# Substitutions in a nanobody against an Immunity protein 63 domain

The target is an Immunity protein 63 domain-containing protein from Pseudomonadota.

Target sequence: MTKIVQAVNAMISNPDKIKSVVPNGQEFFFIYKDKYKWSILKNEQEDYLLFYYAESMDLDEIINLSNSNWQHLNFIKYAVSEIRTREAAESFSELYTVVSEKAYGIDEMFKDIIADMDEDLPF

Starting nanobody, numbered sequentially rather than by an antibody scheme: QVQLQESGGGLVQAGGSLRLSCAASGSTISVLDMGWYRQAPGKQRELLASINRGGITNYADSVKDRFTISRDNAKNTVYLQINSLKPEDTAVYYCNSFRRDSSPRFEDYWGQGTQVTVSS

Folding the sequences together gives this model.
Amino acid sequence: MTKIVQAVNAMISNPDKIKSVVPNGQEFFFIYKDKYKWSILKNEQEDYLLFYYAESMDLDEIINLSNSNWQHLNFIKYAVSEIRTREAAESFSELYTVVSEKAYGIDEMFKDIIADMDEDLPF
Amino acid sequence: QVQLQESGGGLVQAGGSLRLSCAASGSTISVLDMGWYRQAPGKQRELLASINRGGITNYADSVKDRFTISRDNAKNTVYLQINSLKPEDTAVYYCNSFRRDSSPRFEDYWGQGTQVTVSS
């Protein structure tokens, strides 16, 4: 299991450390542990790509970069199509789901609805 | 493989307006970062405007009050409205798409360009 897959599995297991999720089309930008800036995207070929940004600039700055500035950005790209393992495909797909659900507030919606089961208070 | 075709250029008098179009094929523009550039004779190609896949736009300072980038995902087309044209705006205008989901890092795609000529 590659280091990137181990890191992805750790992020999936610690969703409370995934913060500042910002959608940009079918790409989601996020911060892990208040420090590590990432984005994850699913392309037209059903490939999952994970980008790590080795930059001091904020996510908002990265999202707003023009096309020409992307050529000078310090990032590393990880693609399931390049790793070519079932573990990577499963892990990246799951991370995409976790991050997308955070972007749309799905966990908060479920928590609110499920709390209706507790409305029968003892008094 | 993304293919881009610009249209809408031509001869216009100073103060006039044109709407440039960039029709894309081979991929949907909703997963691409798109931009407009121009190149005048003897000058370097310069970025004028961009629109990312989430719809966020950016403009060069020289044109931000006169040019507007927009897109129509249903027509797979990006537009550049160019207003209050000056002779200095005379150039070949290029559409660009940029995708980060290709190997090794990213790929650029360019159209063949459309000529804009502004007479005084």
């Amino acid at each position: 299991m590659t280091k990137i897959v181990q890191a992805v599995n750790a992020m999936i297991s610690n969703p409370d450390k995934i913060k500042s999720v910002v959608p940009n089309g079918q790409e989601f930008f996020f911060i892990y542990k208040d420090k590590y800036k990432w984005s994850i995207l699913k392309n037209e070929q059903e490939d999952y790509l994970l980008f790590y940004y080795a930059e001091s600039m904020d996510l908002d700055e990265i999202i707003n970069l023009s096309n020409s500035n992307w050529q000078h950005l310090n990032f590393i790209k990880y693609a399931v199509s390049e790793i070519r393992t079932r573990e990577a495909a499963e892990s990246f797909s799951e991370l995409y789901t976790v991050v997308s659900e955070k972007a749309y507030g799905i966990d908060e919606m479920f928590k609110d609805i499920i709390a209706d089961m507790d409305e029968d208070l003892p008094f | 493989q993304v293919q881009l075709q610009e249209s809408g250029g031509g001869l216009v008098q100073a103060g006039g307006s044109l709407r440039l179009s960039c029709a894309a094929s081979g991929s949907t523009i909703s997963v691409l970062d798109m931009g407009w550039y121009r190149q005048a004779p003897g000058k370097q190609r310069e970025l004028l405007a961009s629109i990312n896949r989430g719809g966020i736009t950016n403009y060069a300072d020289s044109v931000k009050d006169r040019f507007t980038i927009s897109r129509d995902n249903a027509k797979n087309t990006v537009y550049l409205q160019i207003n209050s044209l000056k002779p200095e705006d005379t150039a070949v205008y290029y559409c660009n798409s940029f995708r980060r989901d290709s190997s090794p890092r990213f790929e650029d795609y360019w159209g063949q360009g459309t000529q804009v000529t502004v007479s005084s």

All structures and outcomes here are computed predictions, and none has been checked by experiment.

1. The binder's Asn52, in CDR2, hydrogen-bonds to the target's Asn24 and the backbone of Ile63. Is N52D tolerated without loss of affinity? No, predicted affinity falls, and the starting design remains the current lead. Asp52 finds no steady partner, the pose shifts, and neighboring hydrogen bonds disappear. The site probably needs the amide's hydrogen-bond donor, which aspartate lacks.

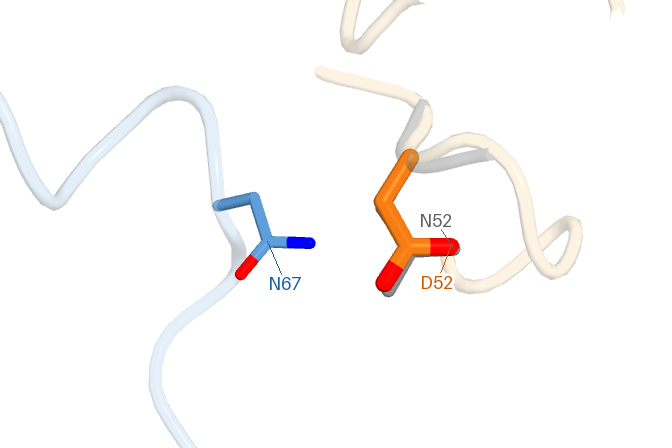
N52D near the target's Asn67, with the old binder laid onto the new pose; close-ups show the old side chain gray, the new one orange and target residues blue. These views use one predicted model apiece and draw its polar contacts as dashes; the text counts only contacts that most of the models share.

2. In CDR3, the binder's Ser102 makes a backbone hydrogen bond to the target's Lys77. May I ask whether S102R loosens the binder's hold? No, the predicted hold is about the same, so the lead stays. Arg102 forms a salt bridge with the target's Glu44, but the binder's Asp101 now lies near that same acid. Attraction and repulsion may cancel.

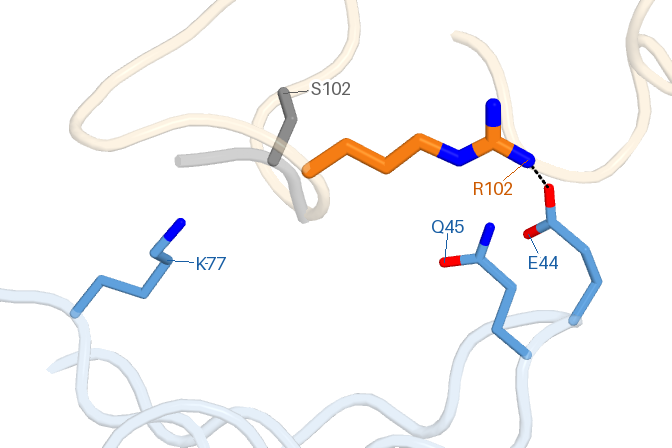
S102R with the target's Glu44, Gln45 and Lys77.

3. The binder's Arg99 forms a salt bridge with the target's Glu44. Could R99Q weaken the interaction? Unlikely; it is predicted to stay similar, and the lead is unchanged. Gln99 has no steady contact, which suggests that the bridge contributes little.

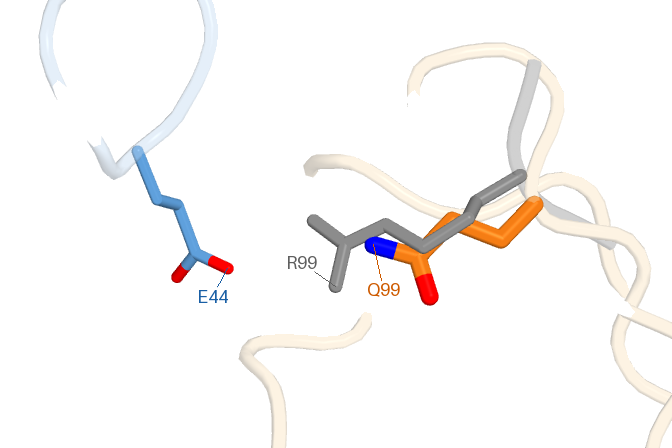
R99Q with the target's Glu44.

4. The binder's Asp101 packs against the target's Asn43 and Leu49. Should D101N go into an affinity-maturation round? No; it is predicted to undermine binding severely. The variant has no reliable pose. Since the two side chains are similar in shape, the charge may matter, though the packing contacts do not explain why.

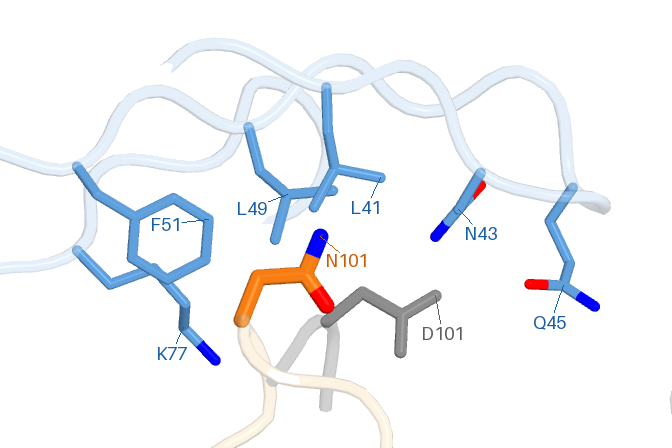
D101N laid onto the earlier design's pose, with target residues including Asn43, Leu49 and Lys77.

5. The binder's Arg100 pairs with the target's Glu27 and lies against Phe51 and Trp70. Does R100A make the association less stable? Yes, far less stable in the prediction, so it is dropped. No dependable pose emerges. Arginine offers both a positive charge for the acid and a long, flat-tipped side chain for the rings, and alanine presumably replaces neither.

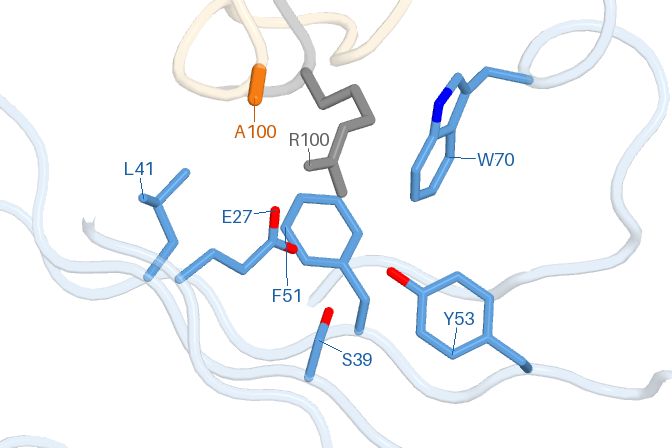
R100A with target residues including Glu27, Phe51 and Trp70.

6. The binder's Arg53, in CDR2, only grazes the target's Asn24, Gly25, Glu27 and Leu41. Is R53G tolerated? No, predicted affinity drops sharply, and the lead stands. The binder's placement becomes uncertain. Such light contacts do not account for this, although glycine may make the loop too flexible.

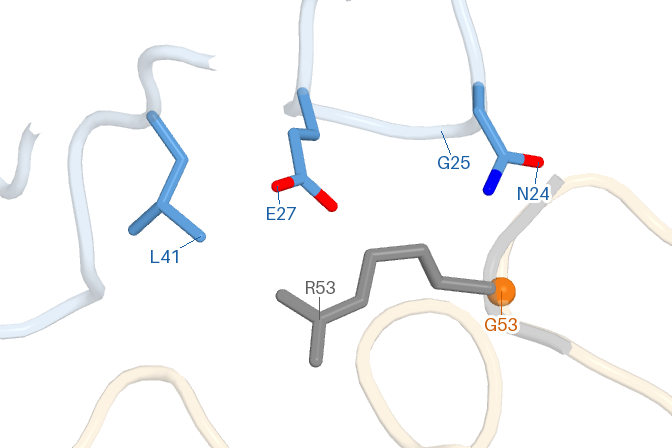
R53G with the target's Asn24, Gly25, Glu27 and Leu41.

7. The backbone of the binder's Pro104 hydrogen-bonds to the target's Lys77. Does P104W reduce the binder's grip? Yes, the modelled grip is greatly reduced, and the substitution is left behind. There is no trustworthy pose to inspect. Proline may hold CDR3 in shape, or tryptophan may simply be too bulky.

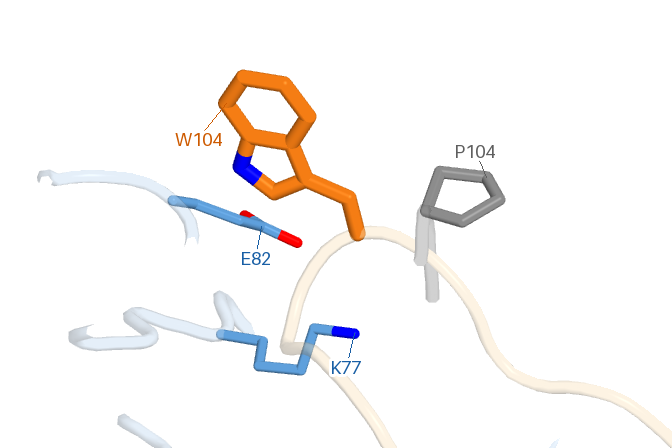
P104W laid onto the earlier design's pose, with the target's Lys77 and Glu82.

8. The binder's Ser103 hydrogen-bonds to the target's Glu82. Could S103T weaken the interaction? Probably not; predicted strength is about level, and the lead keeps its serine. Thr103 packs against Glu82 instead, so this particular hydrogen bond appears replaceable.

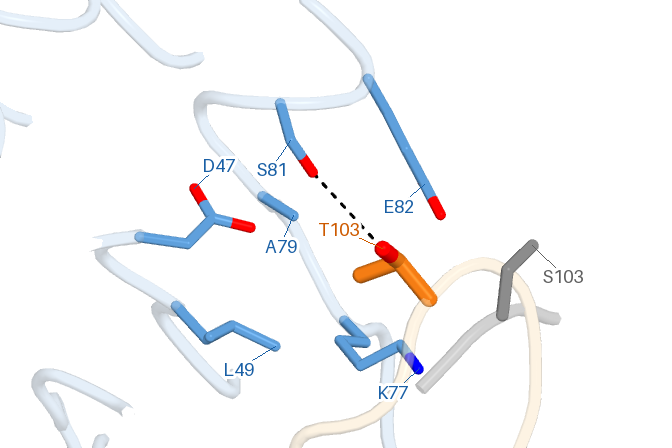
S103T with target residues including Lys77 and Glu82.

9. In CDR1, the binder's Asp33 makes a backbone hydrogen bond to the target's Asn67. Does D33T belong in a maturation round? No; it is expected to weaken binding. The pose can no longer be assigned with confidence. A backbone contact does not explain a side-chain preference, but branched threonine might disturb the local conformation.

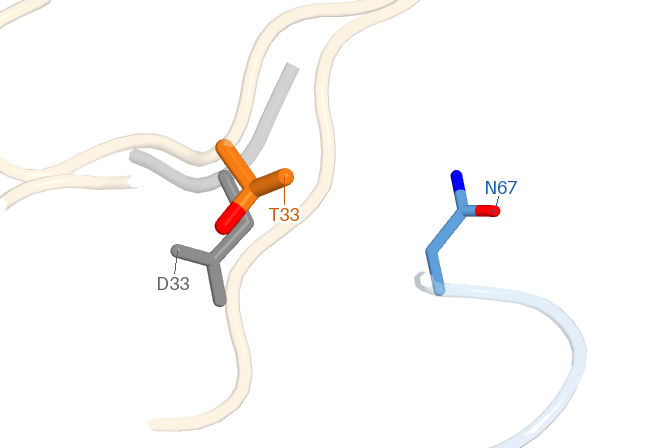
D33T with the target's Asn67.

10. The binder's Asp108, late in CDR3, hydrogen-bonds to the target's Gln71. Does D108N destabilize the association? No, the predicted association becomes more stable, and this variant becomes the current lead. Asn108 has no steady contact at this step, so contacts do not explain the gain. Shedding a negative charge may help against an acidic target.

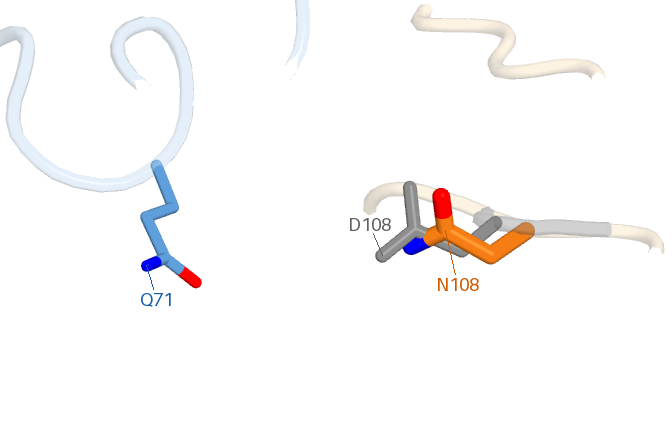
D108N with the target's Gln71.

11. The binder's Phe98, in CDR3, rests against the target's Asn67 and Trp70. Is F98L tolerated without loss of affinity? Yes, and predicted affinity even improves, so it joins D108N in the lead. Leu98 keeps the same partners, while the binder's Arg105 gains a hydrogen bond to the backbone of the target's Phe75. The smaller hydrophobic side chain may let the loop settle better.

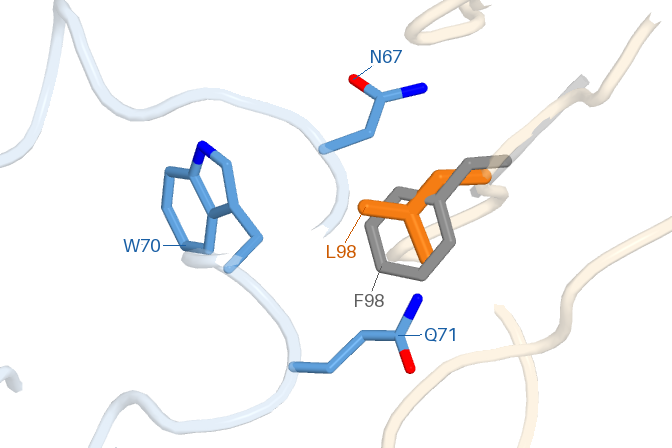
F98L with the target's Asn67, Trp70 and Gln71.

12. Return to the binder's Arg100, with its salt bridge to the target's Glu27 and its packing on Phe51 and Trp70. Does R100Y loosen the hold? Yes, the predicted hold is much weaker, and arginine stays. The binder adopts a different pose, with Tyr100 against the target's Phe75. Taken with R100A, this suggests that bulk cannot stand in for arginine's charge and reach.

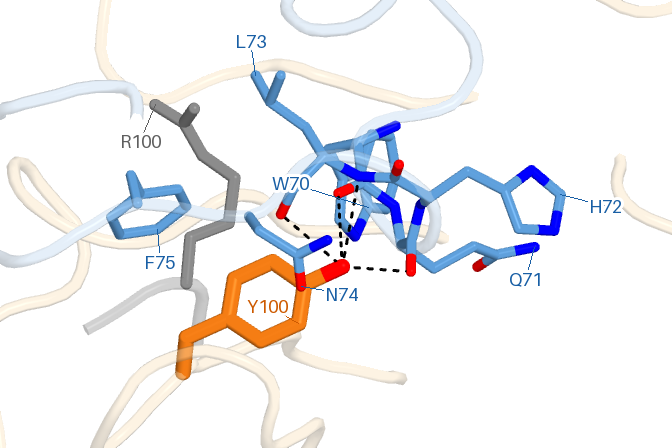
R100Y, with the old binder laid onto the new pose, and target residues including Trp70 and Phe75.

13. The binder's Asn52 still hydrogen-bonds to the target's Asn24 and the backbone of Ile63. Could N52V weaken the interaction? Yes, it is predicted to weaken it greatly, so the lead is unchanged. Val52 merely packs on Asn24, and CDR1 loses hydrogen bonds to the target's Glu44 despite new framework contacts elsewhere. Like aspartate, valine has no side-chain donor, which may explain both results.

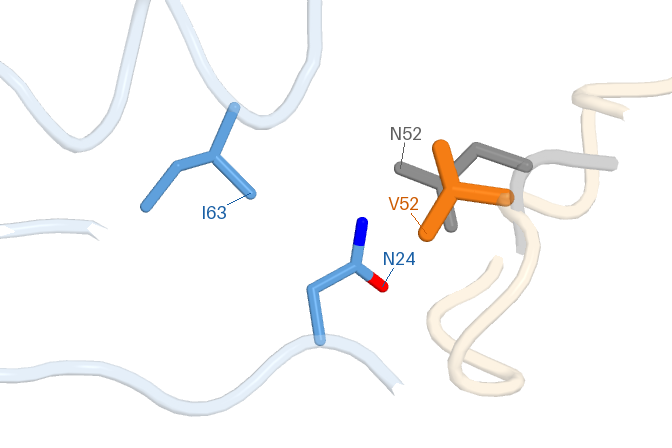
N52V with the target's Asn24 and Ile63.

14. The binder's Ser50, at the start of CDR2, sits against the target's Asn67. Should S50T go forward for maturation? No; it is predicted to undermine binding. Thr50 packs on the target's Ser66 instead, and the binder's Ile56 and Asn58 lose their packing on Asn64 and Ser66, respectively. The added methyl may nudge CDR2 out of place.

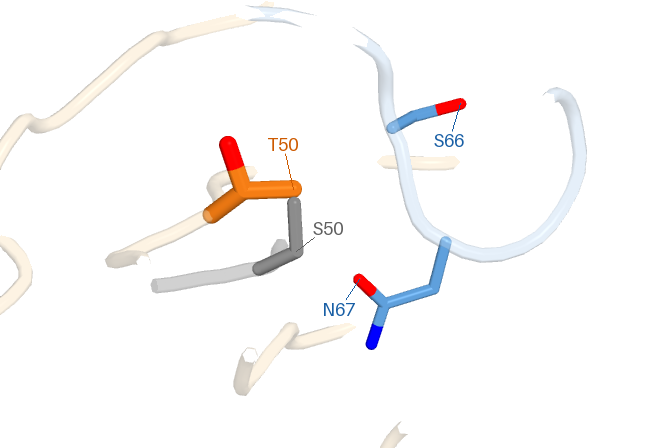
S50T with the target's Ser66 and Asn67.

15. The lead thus retains Ser50 against the target's Asn67. Does S50D make the association less stable? No, it is computed to be more stable, and S50D enters the lead. Asp50 packs on both Ser66 and Asn67 and hydrogen-bonds to the Asn67 backbone. The binder's Arg100 gains a hydrogen bond to the target's Tyr53, although the binder's Asp33 and Asn52 lose theirs to Asn67 and Ile63, respectively. Aspartate probably reaches a backbone donor that serine and threonine cannot.

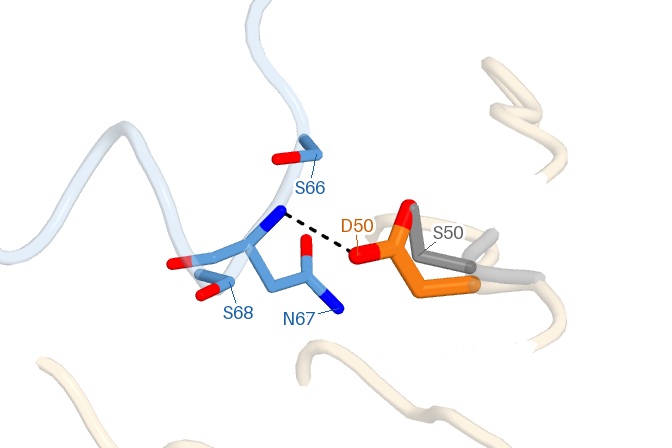
S50D with the target's Ser66, Asn67 and Ser68.

16. The binder's Phe106, in CDR3, packs against the target's Trp70, Gln71 and Phe75. Is F106H tolerated without loss of affinity? No, predicted affinity is lost, and phenylalanine stays. His106 packs on and hydrogen-bonds to Gln71 but leaves both aromatic partners, and the bond from the binder's Arg100 to the target's Tyr53 disappears. A smaller, more polar ring seems a poorer match for this hydrophobic patch.

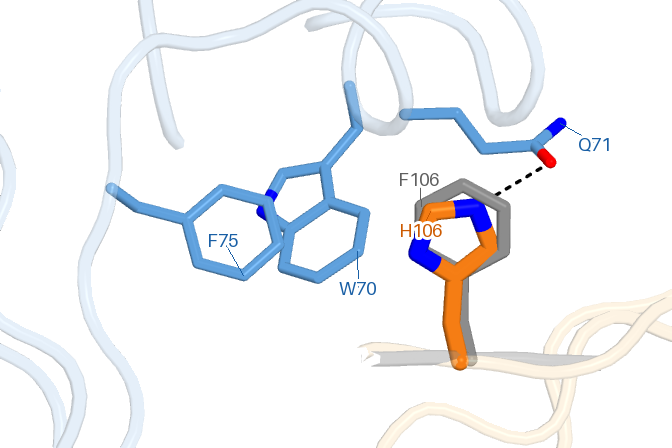
F106H with the target's Trp70, Gln71 and Phe75.

The best design carries S50D+F98L+D108N and is predicted to bind far better than the start, with a confidently modelled interface in which Asn108 does hydrogen-bond to the target's Gln71.

Final sequence: QVQLQESGGGLVQAGGSLRLSCAASGSTISVLDMGWYRQAPGKQRELLADINRGGITNYADSVKDRFTISRDNAKNTVYLQINSLKPEDTAVYYCNSLRRDSSPRFENYWGQGTQVTVSS

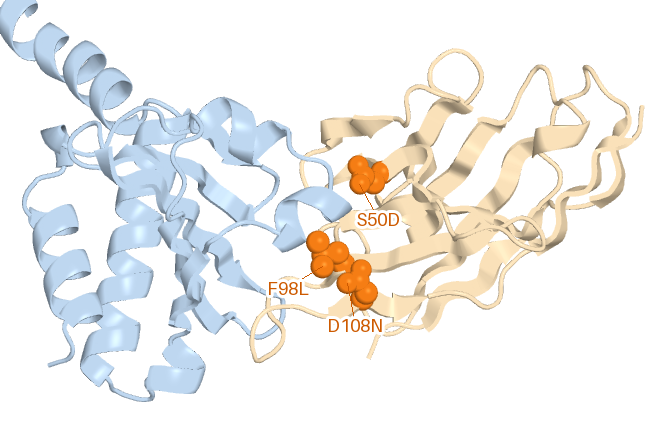
The whole final complex, with the target pale blue, the binder pale orange and the side chains that differ from the start as orange spheres.

What, then, does this target want? In the binder's CDR3, the predictions favor arginine at 100, reaching the target's Glu27, Tyr53 and Trp70, and aspartate at 101 beside Asn43 and Leu49. They favor hydrophobic packing nearby, with leucine at 98 by the target's Asn67 and phenylalanine at 106 against Trp70 and Phe75, along with neutral asparagine at 108. In CDR2, they favor aspartate at 50 for the target's Asn67 backbone and asparagine at 52 for Asn24. The binder's Asp33, Arg53 and Pro104 are also worth keeping, for reasons less clear.

Binder positions 99, 102 and 103 look more forgiving, and neither removing nor adding a salt bridge to the target's Glu44 changes predicted binding much. The predictions argue against replacing Arg100, neutralizing Asp101, removing the donor at 52, or placing threonine at 33 or 50, glycine at 53, tryptophan at 104 or histidine at 106.